Reshaping a helical minibinder for a MerR family regulator

The starting design was a 67-residue minibinder that laid two helices against a mostly helical surface of its target, a MerR family transcriptional regulator from Sphingomonas. Nothing was measured in a lab: all structures and effects on binding are a model's predictions.

Target sequence: MAGEDRVMDQELHGIHAVADTLGITPRTLRLYEDKGLIHPVRVGNNRAYSHRDIVRMRLILRGKRLGFTLREIQEFLDLYSSDAGNDEQMHALATRCRTRIDALNLQRQALEQTVAELEELEQTARARSVPDGAVGRPPRQPYPRAGGDPG

Starting binder: MSKGRRKAFKIWANILEGDLERQIQEIIEKYRSGEISLSEKIRQISNVRKEYRQQIDDAYEYFIEDN

Structure prediction before any mutation:
Amino acid sequence: MAGEDRVMDQELHGIHAVADTLGITPRTLRLYEDKGLIHPVRVGNNRAYSHRDIVRMRLILRGKRLGFTLREIQEFLDLYSSDAGNDEQMHALATRCRTRIDALNLQRQALEQTVAELEELEQTARARSVPDGAVGRPPRQPYPRAGGDPG
Amino acid sequence: MSKGRRKAFKIWANILEGDLERQIQEIIEKYRSGEISLSEKIRQISNVRKEYRQQIDDAYEYFIEDN
Repeated sequence: MAGEDRVMDQELHGIHAVADTLGITPRTLRLYEDKGLIHPVRVGNNRAYSHRDIVRMRLILRGKRLGFTLREIQEFLDLYSSDAGNDEQMHALATRCRTRIDALNLQRQALEQTVAELEELEQTARARSVPDGAVGRPPRQPYPRAGGDPG
Repeated sequence: MSKGRRKAFKIWANILEGDLERQIQEIIEKYRSGEISLSEKIRQISNVRKEYRQQIDDAYEYFIEDN
């Protein structure tokens, strides 16, 4: 187990295979290298990506999808790739992440509340629109009685 | 394993969990509004949960394992 898995962990992949695996273009991979987000090795004239490079790219793409900038993602990931990380910087980053998490959860809760209110309104409207054998009541019942007064 | 790497994993995992909850709520809203069928709701929820598991596995591998 350890021998074969370790060899597979050291496997290198070409840019087109990696781009296909990640669902992006080779141009995007090159752009991210130019921005310093990944550091593939060169094998001849070709870029070679390790499994760890691929996993790092997945984290980068996920962070971007979550609304973080590439700079924020790079800062977060680079702090944890070395023991030189600053505890104060780590705390500041955790605070920013907590703030984003709280904002997302608040958004979710507001949507849930709105949906519940609309469902309640829908149920009320449906009850009023189904007069027989359901929930609603006929809106009109008695005929007005003419008072018979001249009037 | 460094204290910082465990903390990074926990931070990232919390972010991923919050996003999963948001995605599931969006799918539920689409079903409630009639945009998608019940079977499509079930399929989409299954897909986002599968993606979430992959994202947690990637984060664990990146931050926790010695690679």

On the binder's first helix, Ile11, Trp12 and Ile15 covered a hydrophobic patch that included the target's Leu59, Phe68 and Phe76. The second helix added Tyr62 and Phe63, while the binder's Asp19, Glu51 and Gln55 gathered around target Arg62.

In the first round, aspartate in place of Gly4, lysine in place of Glu29 and tyrosine in place of Phe63 yielded a far looser predicted binder. Phe63 had nestled among the target's Leu59, Phe76, Leu77 and Tyr80. Burying a hydroxyl there may be costly, but the variant had no reliable pose to confirm it.

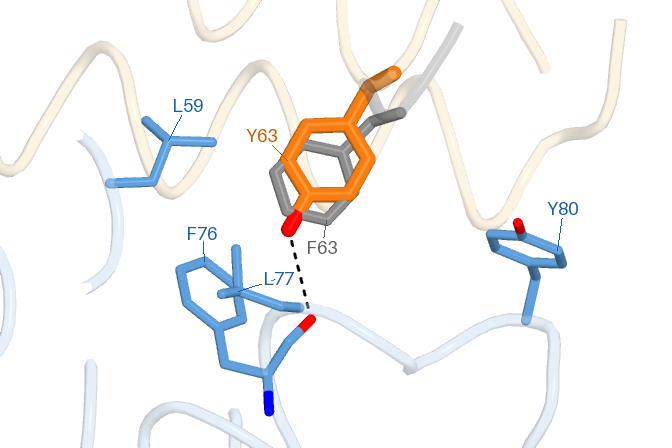
Tyrosine in place of Phe63, with the old side chain gray, the new one orange, and target Leu59, Phe76, Leu77 and Tyr80 blue. In every panel, a dashed line is a polar contact in that particular model; only those that persist from model to model count as bonds in the text.

Against the starting design, serine in place of Ile11, valine in place of Trp12 and glutamine in place of Asn14 likely lost heavily on binding. Ile11 and Trp12 had both pressed on target Phe76. Shrinking them probably removed much of the hydrophobic contact, though the new arrangement was uncertain.

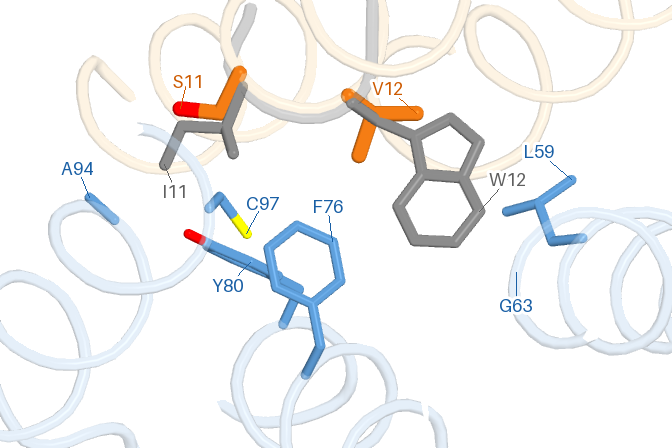
Serine in place of Ile11 and valine in place of Trp12, overlaid on the earlier pose near target Leu59, Phe76 and Cys97.

With phenylalanine in place of Arg5, glutamate in place of Lys7 and lysine in place of Gln55, predicted binding went far down. The variant could not be placed with confidence. Gln55 had hydrogen-bonded to target Arg62, which a positive lysine might repel.

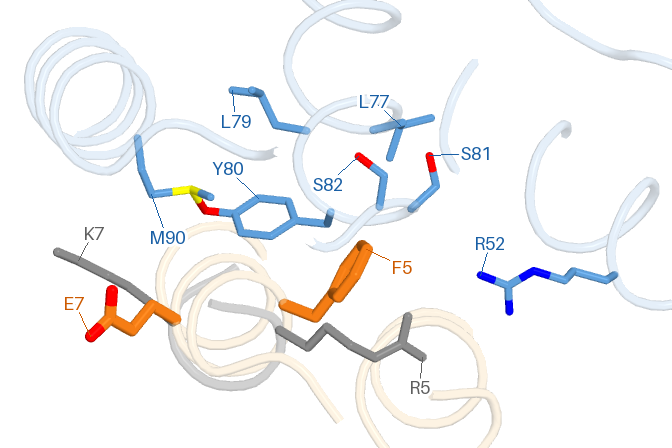
Phenylalanine in place of Arg5 and glutamate in place of Lys7, overlaid on the earlier pose near target Arg52, Tyr80 and Met90.

Following a round with valine in place of Ala8, lysine in place of Arg22 and isoleucine in place of Glu61, modelled binding was reduced. No clear pose emerged. Branched valine may sit awkwardly where Ala8 met target Phe76 and Tyr80, and isoleucine cannot reproduce Glu61's hydrogen bond to target His51.

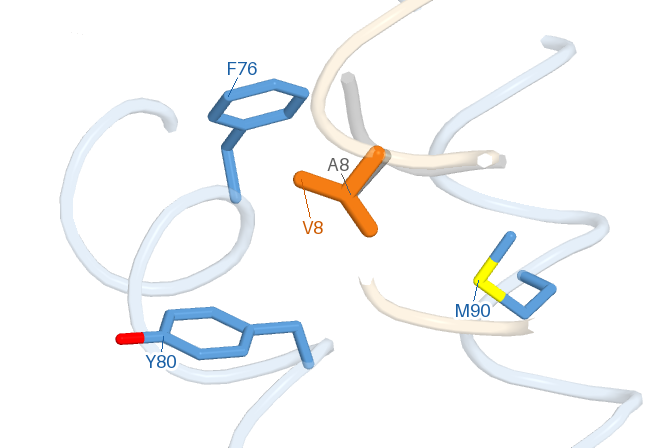
Valine in place of Ala8, beside target Phe76, Tyr80 and Met90.

Tyrosine in place of Asn14, lysine in place of Glu29 and arginine in place of Tyr62 likely made a far poorer binder. Tyr62 had lain against the target's Arg52, Val55, Arg56, Leu59 and Leu77. Another positive charge plausibly suited that spot badly, although the resulting geometry was unresolved.

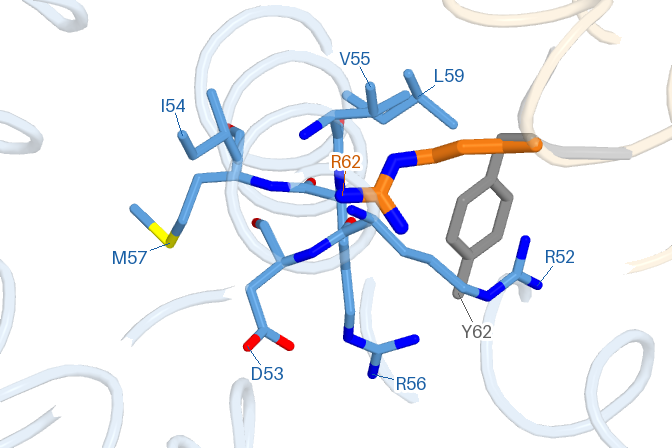
Arginine in place of Tyr62, overlaid on the earlier pose near target Arg52, Val55, Arg56 and Leu59.

Alanine in place of both Ile15 and Gly18, with glycine in place of Glu65, yielded a looser binder in the model. Ile15 had reached target Leu66, Phe68 and Cys97, whereas Ala15 met only target Ile101. Ala18 just grazed target Asn105, probably too little to compensate.

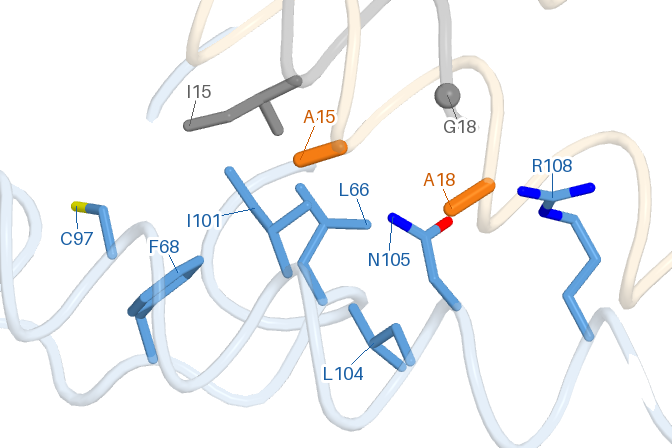
Alanine in place of Ile15 and Gly18, near target Leu66, Phe68, Ile101 and Asn105.

Against the best design so far, still the original, lysine in place of Asn14, tyrosine in place of Asp19 and lysine in place of Glu61 likely lost on binding. The pose was unreliable, but removing the acidic partners of target Arg62 and His51 may have contributed.

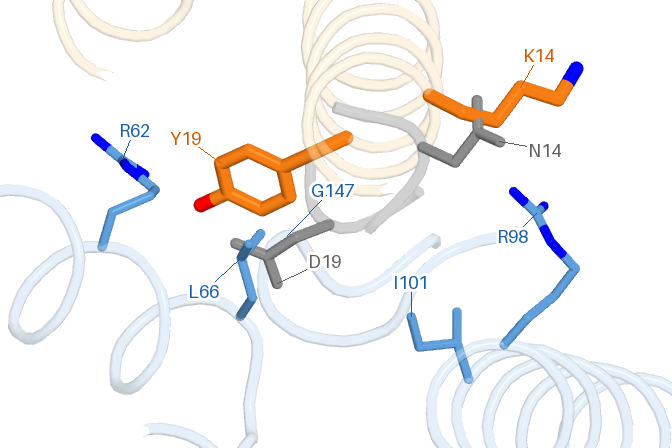
Tyrosine in place of Asp19 and lysine in place of Asn14, near target Arg62, Leu66, Arg98 and Ile101.

With threonine in place of Ile11, tryptophan in place of Arg22 and leucine in place of Glu51, computed binding went down. Thr11 still touched target Phe76 and Cys97, and Trp22 found target Gln107 and Arg108. Losing Glu51's salt bridge to target Arg62, or making position 11 more polar, may have outweighed that gain.

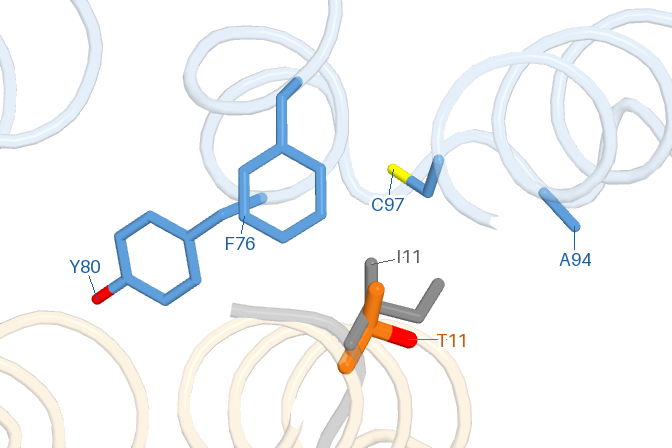
Threonine in place of Ile11, beside target Phe76 and Cys97.

After tryptophan went in place of both Asn14 and Gln55, and asparagine in place of Glu61, predicted binding was sharply reduced. A bulky ring may fit poorly where Gln55 had bonded to target Arg62, but there was no trustworthy structure to check.

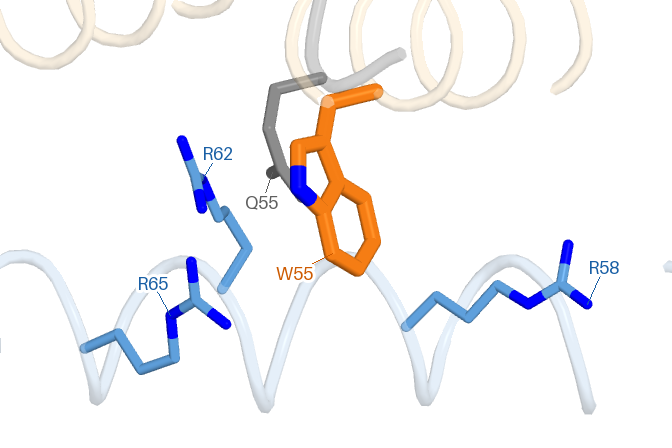
Tryptophan in place of Gln55, near target Arg58, Arg62 and Arg65.

Leucine in place of Ala8, tyrosine in place of Gln25 and asparagine in place of Arg32 likely left binding on par with the start. Leu8 kept target Phe76 and Tyr80 and added Leu79, suggesting room for a larger side chain. The other two made no lasting target contact, and none was kept.

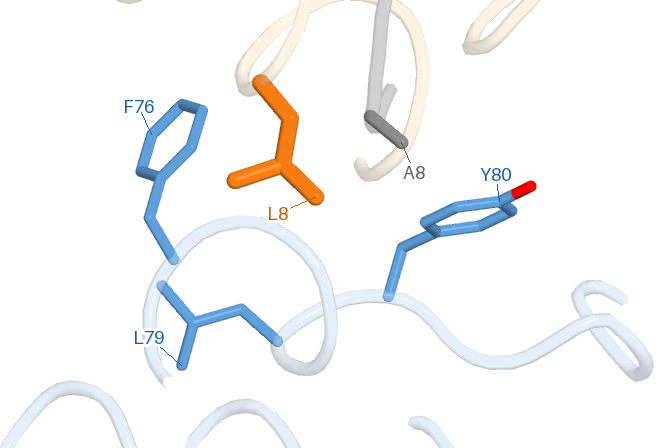
Leucine in place of Ala8, beside target Phe76, Leu79 and Tyr80.

Leucine in place of Ile11, valine in place of Arg22 and aspartate in place of Glu51 yielded about equivalent predicted binding. Leu11 stayed on target Phe76 and Cys97 and added Ala94, while Asp51 preserved the bridge to target Arg62. Val22 reached target Leu104 and Arg108, but the extra contacts brought no clear benefit, so the original stayed.

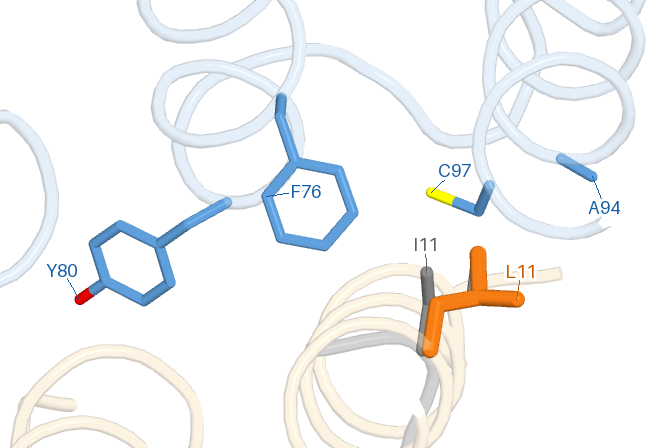
Leucine in place of Ile11, beside target Phe76, Ala94 and Cys97.

Against the best design so far, leucine in place of both Ile15 and Gly18, with glutamate in place of Gln55, likely won on binding. Leu15 held target Phe68 while trading Leu66 and Cys97 for Ile101. Leu18 covered target Ile101, Leu104 and Asn105, where glycine had made no steady contact. Glu55 turned a hydrogen bond with target Arg62 into salt bridges with Arg62 and Arg65. Both packing and charge pairing may have helped, even though binder Phe63 slipped off target Leu59 and Tyr80. All three mutations were carried forward.

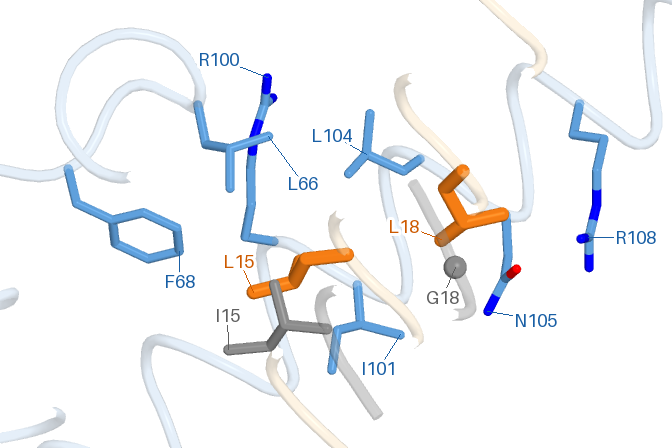
Leucine in place of Ile15 and Gly18, near target Phe68, Ile101, Leu104 and Asn105.

With glutamate in place of both Lys7 and Asp19, and glycine in place of Glu65, expected binding fell below that of the new best. Glu19 still rested on target Leu66 but lost the bridge to target Arg62, suggesting that length matters as well as charge. Glycine, though off the interface, may also have loosened the second helix.

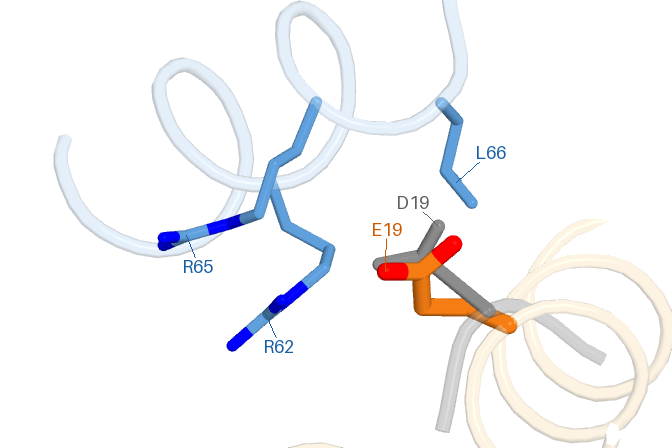
Glutamate in place of Asp19, near target Arg62, Arg65 and Leu66.

Following a round with tyrosine in place of Arg5, isoleucine in place of Leu15 and phenylalanine in place of Tyr62, modelled binding was greatly reduced. Tyr5 gained a hydrogen bond to target Tyr80's backbone, and Ile15 regained target Leu66. However, Phe62 lost the hydrogen bond to target Arg56 and contact with Arg52 and Val55, while binder Leu18 left target Leu104. The missing hydroxyl is a plausible cause, though it was not tested alone.

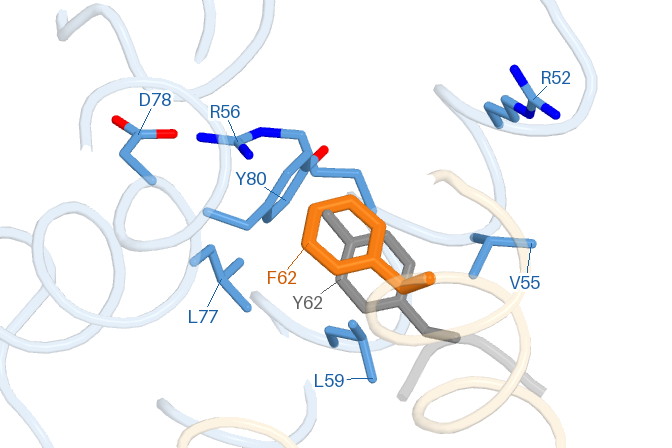
Phenylalanine in place of Tyr62, near target Arg52, Val55, Arg56 and Leu77.

Valine in place of Ala8, serine in place of Asp19 and isoleucine in place of Asp58 likely made a much poorer binder than the best design so far. The aspartates had paired with target Arg62 and Arg58, respectively. Losing both charges probably hurt, though the model found no dependable placement.

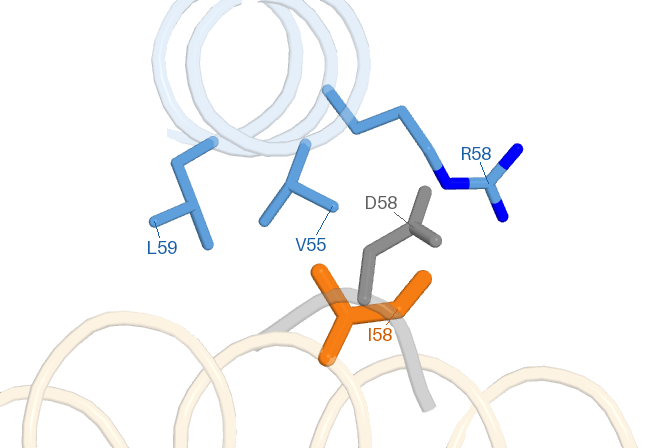
Isoleucine in place of Asp58, beside target Val55, Arg58 and Leu59.

Glutamine in place of both Ile11 and Ala59, with valine in place of Glu55, yielded a far looser predicted binder. Its pose was uncertain. The likely costs were polar groups beside target Phe76 and Leu59, and the loss of Glu55's bridges to target Arg62 and Arg65.

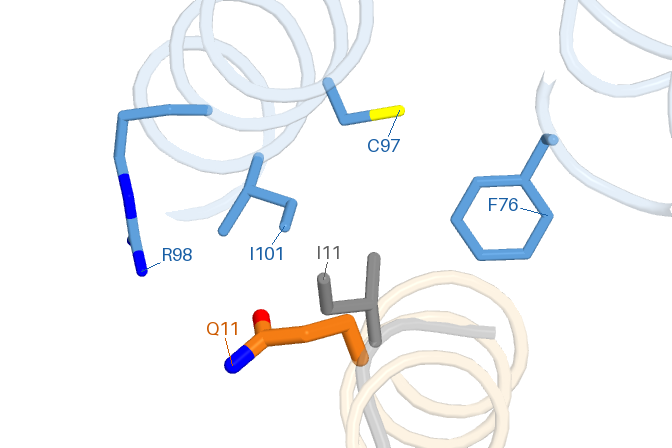
Glutamine in place of Ile11, overlaid on the earlier pose near target Phe76 and Cys97.

Against the best design so far, asparagine in place of Gly4, glycine in place of Ala8 and leucine in place of Ile28 likely won on binding. Gly4 had only brushed target Leu79, whereas Asn4 hydrogen-bonded to the target backbone at Leu79 and Ser82 and leaned on Tyr80. Gly8 mostly let go of target Phe76, and Leu28 stayed off the interface. Binder Lys7 and Phe63 now met target Tyr80, and Phe63 recovered target Leu59, so the helices may have seated more closely. All three mutations were kept.

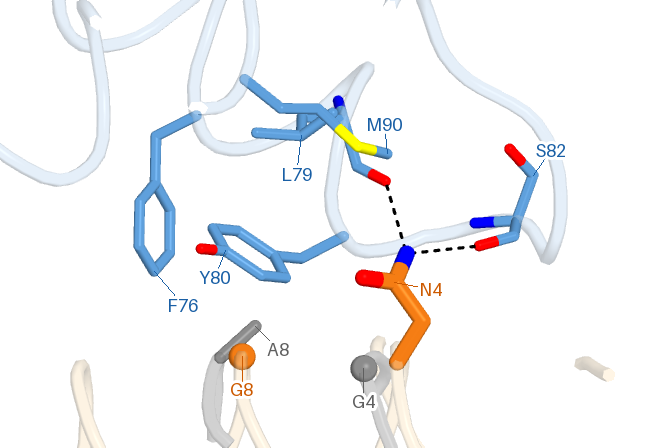
Asparagine in place of Gly4 and glycine in place of Ala8, near target Phe76, Leu79, Tyr80 and Ser82.

That design, carrying Asn4, Gly8, Leu15, Leu18, Leu28 and Glu55, was the best overall. It had a confidently modelled interface and was predicted to bind far better than the start.

Final binder: MSKNRRKGFKIWANLLELDLERQIQEILEKYRSGEISLSEKIRQISNVRKEYRQEIDDAYEYFIEDN

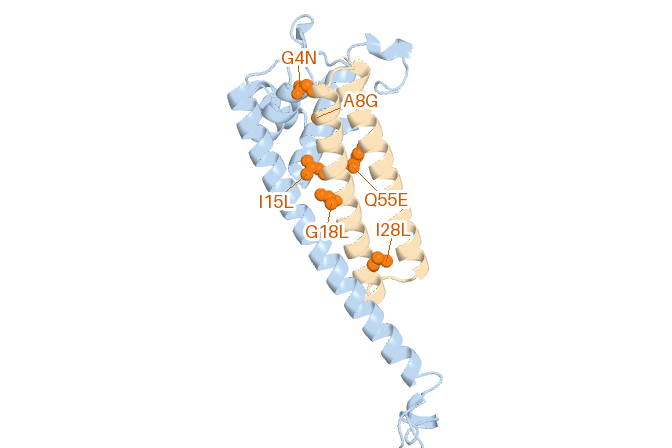
The final complex, with the target pale blue, the binder pale orange and side chains that differ from the start as orange spheres.

Because mutations came in groups, the lessons for single positions are inferences. The predictions favor a hydrophobic core on the binder: isoleucine or leucine at 11, with Trp12 and Phe63, over the target's Leu59 and Phe76 patch, extended by leucines at 15 and 18 toward target Ile101 and Leu104. Around it, they favor Tyr62 with its hydroxyl, an asparagine at 4 to bond with the target backbone, and Asp19, Glu55 and Asp58 facing the target's Arg58, Arg62 and Arg65. They argue against shrinking the core or making it polar, removing those acids, lengthening Asp19, or bringing positive charge up to the target's arginines.